Tuning an antibody against a CENP-V/GFA domain protein

The target is a CENP-V/GFA domain-containing protein from Betaproteobacteria, and the binder is an antibody Fv.

Target sequence: MHQGSCHCGAVRLRLPSTPTVATKCNCSLCRRIGGPWVYFELGTVEFEGHPEHTVAYVQGDRTLSTIHCRTCGCVTHWEPLPPTPGTRHGVNLGNFDPALIASVRVRRFDGAETWTFLDE

Starting binder: VH: QVQLVQSGAEVKKPGSSVKVSCKASGYFFSSGNMNWVRQAPGQGLEYLGIILIAYGSENYNEKFKGRVTITADKSTSTAYMELSSLRSEDTAVYYCARLNTTPSDDPGGIQVWGQGTMVTVSS VL: DVVMTQSPLSLPVTLGQPASISCRSSQSLLNDYDRQTLYWFQQRPGQSPRRLIYQASNRDSGVPDRFSGSGSGTDFTLKISRVEAEDVGVYYCMQSTEGLRTFGQGTKLEIK

Folding the sequences together gives this model.
Amino acid sequence: MHQGSCHCGAVRLRLPSTPTVATKCNCSLCRRIGGPWVYFELGTVEFEGHPEHTVAYVQGDRTLSTIHCRTCGCVTHWEPLPPTPGTRHGVNLGNFDPALIASVRVRRFDGAETWTFLDE
Amino acid sequence: QVQLVQSGAEVKKPGSSVKVSCKASGYFFSSGNMNWVRQAPGQGLEYLGIILIAYGSENYNEKFKGRVTITADKSTSTAYMELSSLRSEDTAVYYCARLNTTPSDDPGGIQVWGQGTMVTVSS
Amino acid sequence: DVVMTQSPLSLPVTLGQPASISCRSSQSLLNDYDRQTLYWFQQRPGQSPRRLIYQASNRDSGVPDRFSGSGSGTDFTLKISRVEAEDVGVYYCMQSTEGLRTFGQGTKLEIK
Repeated sequence: MHQGSCHCGAVRLRLPSTPTVATKCNCSLCRRIGGPWVYFELGTVEFEGHPEHTVAYVQGDRTLSTIHCRTCGCVTHWEPLPPTPGTRHGVNLGNFDPALIASVRVRRFDGAETWTFLDE
Repeated sequence: QVQLVQSGAEVKKPGSSVKVSCKASGYFFSSGNMNWVRQAPGQGLEYLGIILIAYGSENYNEKFKGRVTITADKSTSTAYMELSSLRSEDTAVYYCARLNTTPSDDPGGIQVWGQGTMVTVSS
Repeated sequence: DVVMTQSPLSLPVTLGQPASISCRSSQSLLNDYDRQTLYWFQQRPGQSPRRLIYQASNRDSGVPDRFSGSGSGTDFTLKISRVEAEDVGVYYCMQSTEGLRTFGQGTKLEIK
């Protein structure tokens, strides 16, 4: 199942492939969002309702923005700043069917302190 | 059905410009990418550049930087490639393509090419 | 500037025999989320290109199982286990690592 949405349905996503690995980051922002993130080439995930129904949040070193539904507040993905061809972006897998979430291997990333993967 | 339909063949003089259109249907044009590729007669494929339609962000092959402009119109689901200062060696078939990284049978993995537009540059 | 080099450029093959096409890149095609950004295309005479293999080794939908891709990093191979008459055409590798895509020179497959 490759389709997901924010809670109210105004923002919908289609993944270009079945993810097998996701990243759980422990930094302050990612901890509140929940994750985990799956990564794709920018421009390959299909959106309905973005950017017209979404809000960008920018903080820290301002190299990316997290994107959330204007209505229900669910974070759907993050995008690099600037949104440059050839770069990646992260999709919040929490917006997808729990069966999909359960099927991926989750890597833990220490974004809070060391900027390294844990247990690797 | 997913398709990309390009504008018709063009005959141009050296020094002029050409603008080829590429109308998309059957998928979410506004959130995708559009690539332009050309093929001179009897030659291989040569990549021109890409636009990420949602952002209007572009990247071009350095060989064509300064002469090629890729744009998109979300309201008509149409991408454009304009090549200026045309030379005889620009004679080629020009393709638009959605080039995704995934299987073509997944909704987000759609792989499609336009039919091609022959551009002939001659005096 | 990723350079893609194909070998051979011309590949005459007897029907029913295997064929192998090599593609080398000037830098690793493994991206920062562990995907090989290497793709194989087939172009039959008079047609638009068609993707055969995505991410180095995955066969696209509707591609016969006699086609397989392998390799990682900088060295990649497309194999056809038993060449058929319909396989005539030009084969291209393409990389997609750096936001620009580049093609190899092409390999023309012909029946002897």

The site combines strands bearing Glu41, Glu46, Glu48, Glu79 and Arg88 with loops that include Pro16, Leu42 to Val45, His50, Pro51, Pro83 and Pro85. Binder residues are marked VH or VL and numbered sequentially along each chain; unmarked residues are the target's. All structures and mutation effects here are computed, not measured.

Q: Can the VH Phe28Ile variant out-bind the starting design?

A: Yes, it is predicted to. The phenylalanine lies against Arg14, Glu46 and Glu48, while isoleucine keeps only the glutamates. The smaller side chain may fit this strand better, though the contacts do not show why. This design becomes the parent sequence, the base for further mutations.

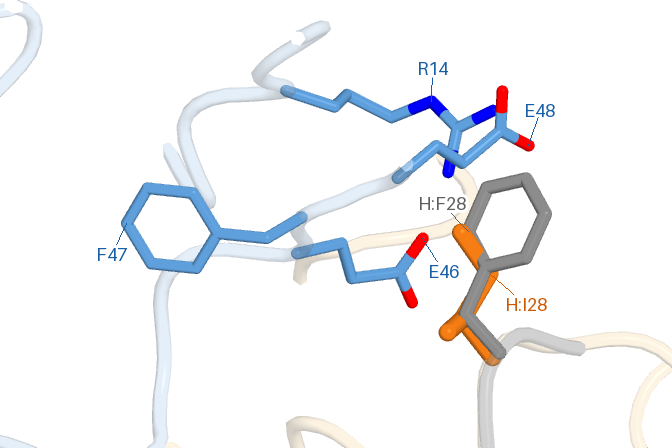
VH Phe28Ile beside Arg14, Glu46 and Glu48, with the old side chain gray, the new one orange and target residues blue. In every panel, a dashed line is a polar contact in that particular model; only those that persist from model to model count as bonds in the text.

Q: Say we engineer VH Tyr55Asn and VH Asp106Tyr into the binder. Gain, loss, or no real change?

A: A large predicted loss. In the parent sequence, VH Tyr55 rests on Leu42 and Pro83 and hydrogen-bonds to Glu79, while VH Asp106 meets Met1. The variant cannot be placed reliably on the target, and neither mutation can be blamed alone.

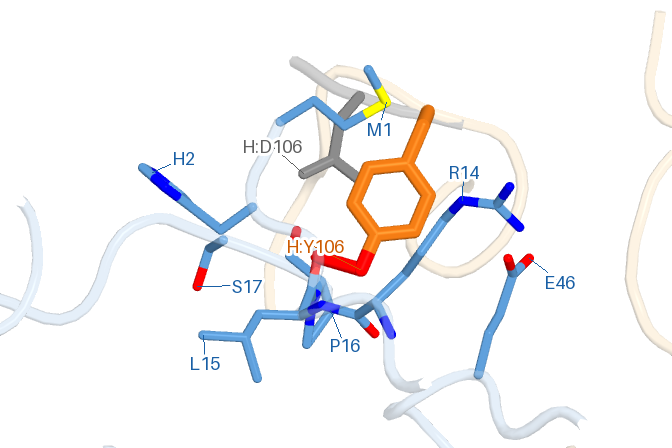
VH Asp106Tyr with Met1, Arg14, Pro16 and Glu46.

Q: Could VH Asn100Ser with VH Thr101Arg weaken the interaction?

A: Yes, weaker binding is expected. Beforehand, VH Asn100 sits against Thr44 and VH Thr101 grazes Glu41. An arginine near a glutamate looks attractive, but the modelled arrangement is too uncertain to show a salt bridge or explain the loss.

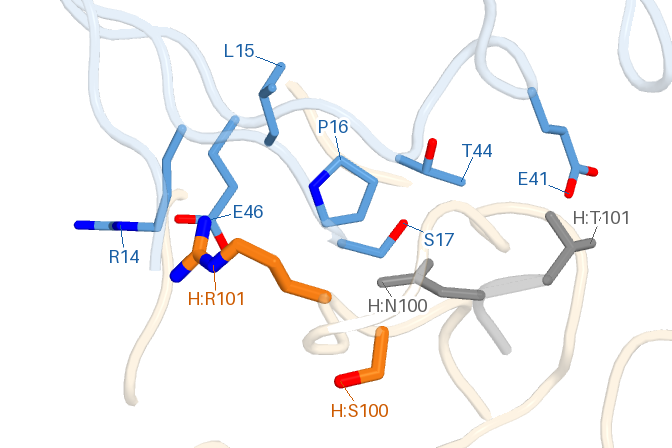
VH Asn100Ser and Thr101Arg, overlaid on the parent's pose, with Glu41 and Thr44.

Q: Give a verdict on VH Ala54Leu: tighter, looser, or the same binding?

A: Much tighter, by prediction. Alanine makes no lasting contact, whereas leucine reaches His50 and Pro51. Covering these rings with a nonpolar side chain probably outweighs the contact lost between VL Tyr33 and Tyr39. The mutation joins the parent sequence.

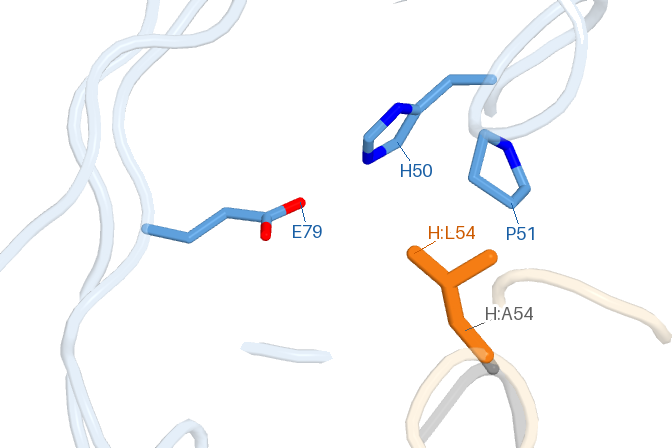
VH Ala54Leu with His50, Pro51 and Glu79.

Q: If VH Glu58Thr and VL Arg35Glu go in, is the complex more or less stable?

A: More stable, as modelled. VH position 58 only brushes Pro85 either way. VL Arg35 has no steady partner, but glutamate there forms a salt bridge with Arg88. That pairing plausibly explains the gain, though it is not tested alone. Both mutations are kept.

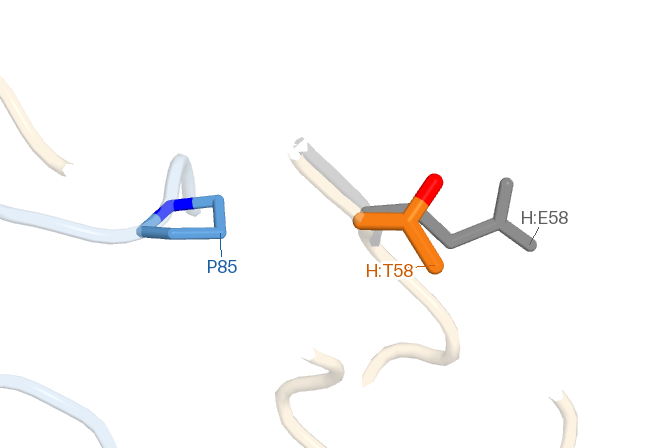
VH Glu58Thr with Pro85.

Q: Can a design with VH Asn100Val and VH Asp106Glu out-bind the parent sequence?

A: No, the prediction is a tie. Valine preserves the contact with Thr44, the glutamate only skims Met1, and VH Asn33 loses a hydrogen bond to Gly43. The parent sequence stays.

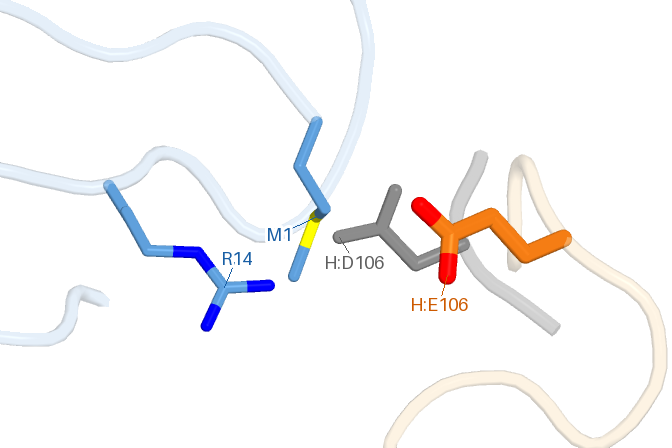
VH Asp106Glu with Met1 and Arg14.

Q: Say we introduce VH Gly32Asn and VH Pro103Val. Gain, loss, or no real change?

A: No real change is predicted. The glycine only grazes Gly43, while asparagine hydrogen-bonds to Glu46. Valine trades the proline's packing against Ser17 for glancing contact with Pro16 and Ser17. Neither is kept.

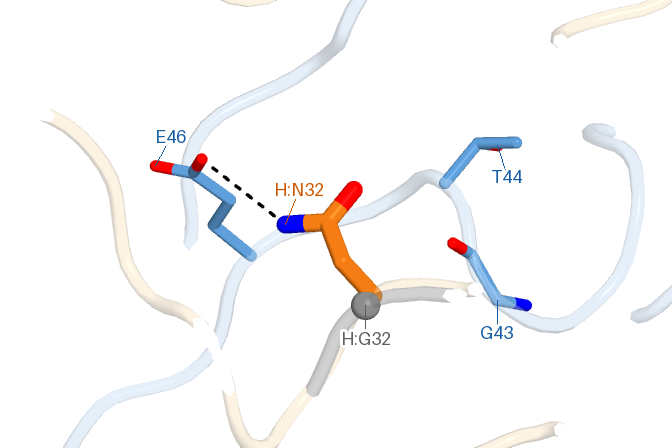
VH Gly32Asn with Gly43, Thr44 and Glu46.

Q: Could VH Gly32Asn with VH Asp105Asn weaken the interaction?

A: Unlikely; it is expected to stay similar. The bond to Glu46 reappears, and VH position 105 loses its faint touch on Ser17. A new hydrogen bond may merely replace one to water. Again, neither is kept.

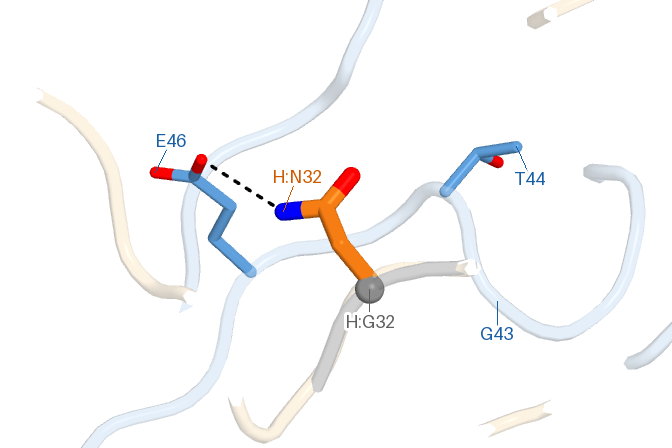
VH Gly32Asn near Gly43, Thr44 and Glu46.

Q: What is the verdict on VH Leu99Asp: tighter, looser, or the same?

A: Far looser in the prediction. The leucine has no steady target contact, but aspartate puts a negative charge near Glu41. Hydrogen bonds from VH Ser31 to Val45 and from VH Asn33 to Gly43 also vanish. Repulsion, perhaps with disturbed packing inside the antibody, is a likely cause.

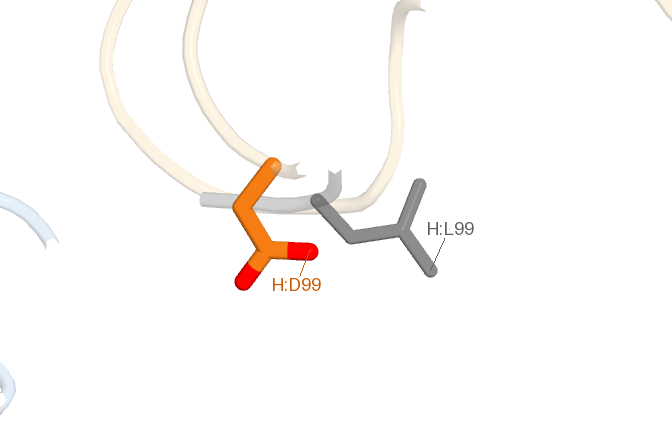
VH Leu99Asp, with no target residue close enough to draw.

Q: If VH Tyr55Ser and VH Asn59Ile go in, is the complex more or less stable?

A: About equally stable, as computed, so the parent sequence stands. Serine keeps Pro83 but gives up Leu42 and Glu79, and isoleucine lies on Pro85 as the asparagine does. The tyrosine thus looks replaceable, unless isoleucine compensates for it.

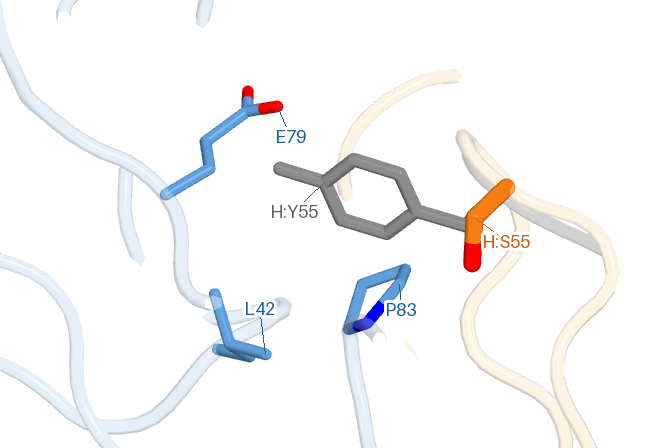
VH Tyr55Ser with Leu42, Glu79 and Pro83.

Q: Can a design with VH Ile28Thr and VH Asn33Ser out-bind the parent sequence?

A: No, it is predicted to tie and is set aside. Threonine still touches Glu46 but loses the backbone hydrogen bond to it and the contact with Glu48. Serine drops the asparagine's hydrogen bonds to Gly43. The contacts do not explain why this costs so little.

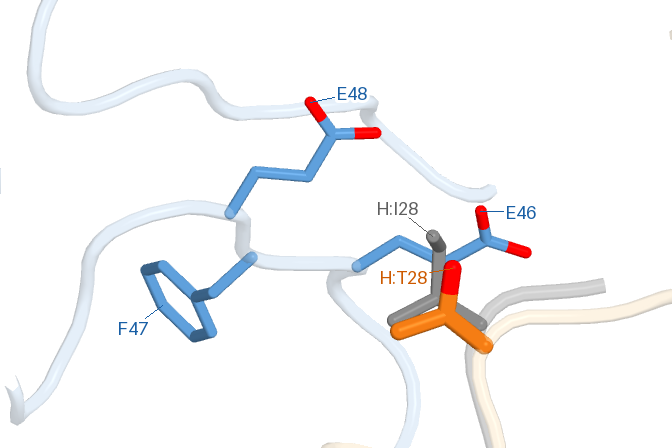
VH Ile28Thr with Glu46, Phe47 and Glu48.

Q: Say we build in VH Ile28Asn and VH Ser31Phe. Gain, loss, or no real change?

A: A predicted loss. The asparagine retains only packing against Glu46. Phenylalanine touches Glu46 and Phe47 but lacks the serine's hydrogen bonds to the Val45 and Phe47 backbone. Elsewhere, VH Asn33 loses its bonds to Gly43, VH Leu54 leaves Pro51, and VH Asp106 nears the like-charged Glu46. The bulky ring may shift the interface, though either mutation could contribute.

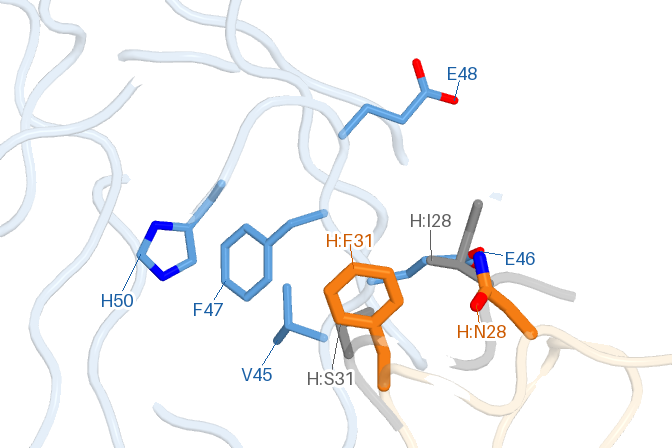
VH Ile28Asn and Ser31Phe with Val45, Glu46, Phe47 and Glu48.

Q: Could VH Leu52Ile with VH Asn100Phe weaken the interaction?

A: Unlikely; the pair is predicted to strengthen it. Isoleucine keeps Leu42 and Pro85 and adds Gly43, while phenylalanine keeps Thr44 and adds Pro16. VH Asn33 also settles against Gly43, and VH Ser57 against Pro85. Aromatic rings stack well on proline, so fuller nonpolar packing may be the reason. Both enter the parent sequence.

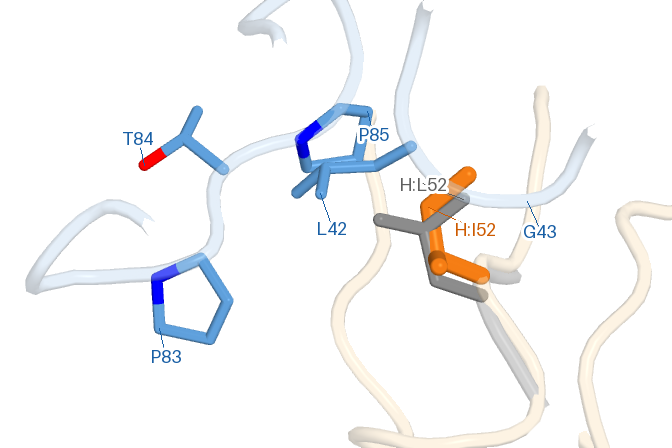
VH Leu52Ile with Leu42, Gly43 and Pro85.

Q: Give a verdict on VH Ile52Leu with VH Gly109Ala: tighter, looser, or the same?

A: The same, by prediction. Leucine gives up Gly43, VH Ser57 leaves Pro85 and VH Ser31 loses its bond to Val45, while alanine firms up a marginal contact with Pro16. This hints that VH Phe100 matters more than VH Ile52, although the alanine could mask a loss. The parent sequence is unchanged.

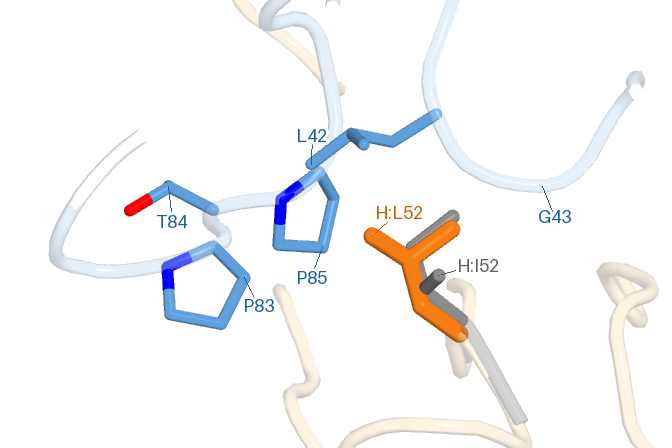
VH Ile52Leu with Leu42, Gly43 and Pro85.

Q: If VH Pro107Asp goes in, is the complex more or less stable?

A: About equally stable, as modelled. The proline makes no lasting contact, and aspartate only brushes Arg14 without forming a salt bridge. It is not adopted.

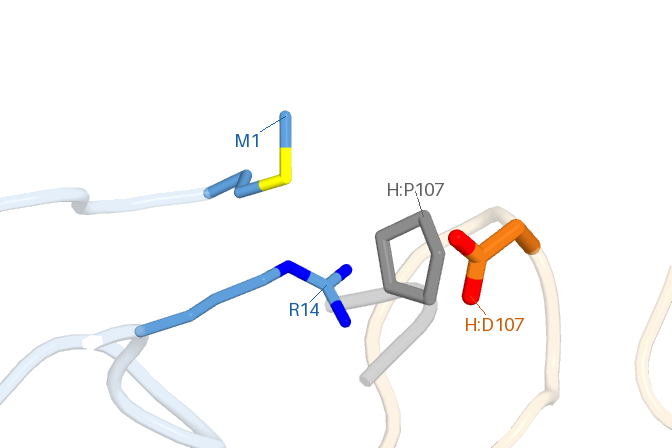
VH Pro107Asp with Met1 and Arg14.

The best design carries VH Phe28Ile, Leu52Ile, Ala54Leu, Glu58Thr and Asn100Phe, plus VL Arg35Glu. It is predicted to bind far better than the start, with a confidently modelled interface.

Final sequence: VH: QVQLVQSGAEVKKPGSSVKVSCKASGYIFSSGNMNWVRQAPGQGLEYLGIIIILYGSTNYNEKFKGRVTITADKSTSTAYMELSSLRSEDTAVYYCARLFTTPSDDPGGIQVWGQGTMVTVSS VL: DVVMTQSPLSLPVTLGQPASISCRSSQSLLNDYDEQTLYWFQQRPGQSPRRLIYQASNRDSGVPDRFSGSGSGTDFTLKISRVEAEDVGVYYCMQSTEGLRTFGQGTKLEIK

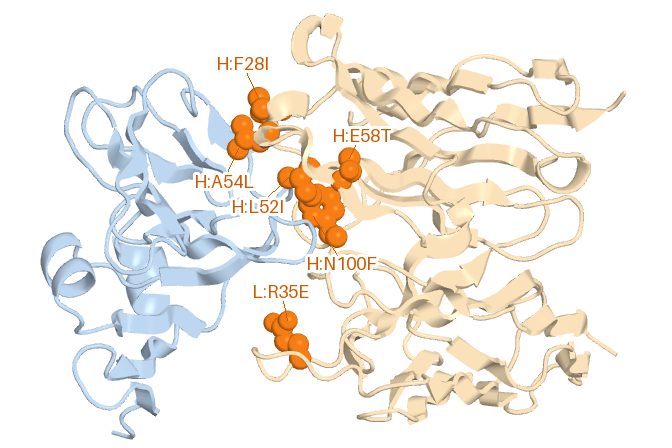
The final complex, with the target pale blue, the binder pale orange and mutated side chains as orange spheres.

The predictions favor nonpolar side chains against the target's loops: VH Ile50 and VH Ile52 at Pro85, and VH Phe100 at Pro16 and Thr44. Leucine at VH position 54 brings the largest gain, although its contacts with His50 and Pro51 are not evident in the final complex. Along Gly43 to Glu48, the favored arrangement is a compact branched residue at VH position 28 and small hydrogen-bonding residues at VH positions 31 and 33. Opposite charges complete the interface, pairing VH Arg98 with Glu46, VL Arg101 with Glu41 and VL Glu35 with Arg88.

The predictions argue against a negative charge at VH position 99, near Glu41. They also disfavor three VH pairs, each of which introduces a bulky side chain: Tyr55Asn with Asp106Tyr, Asn100Ser with Thr101Arg, and Ile28Asn with Ser31Phe.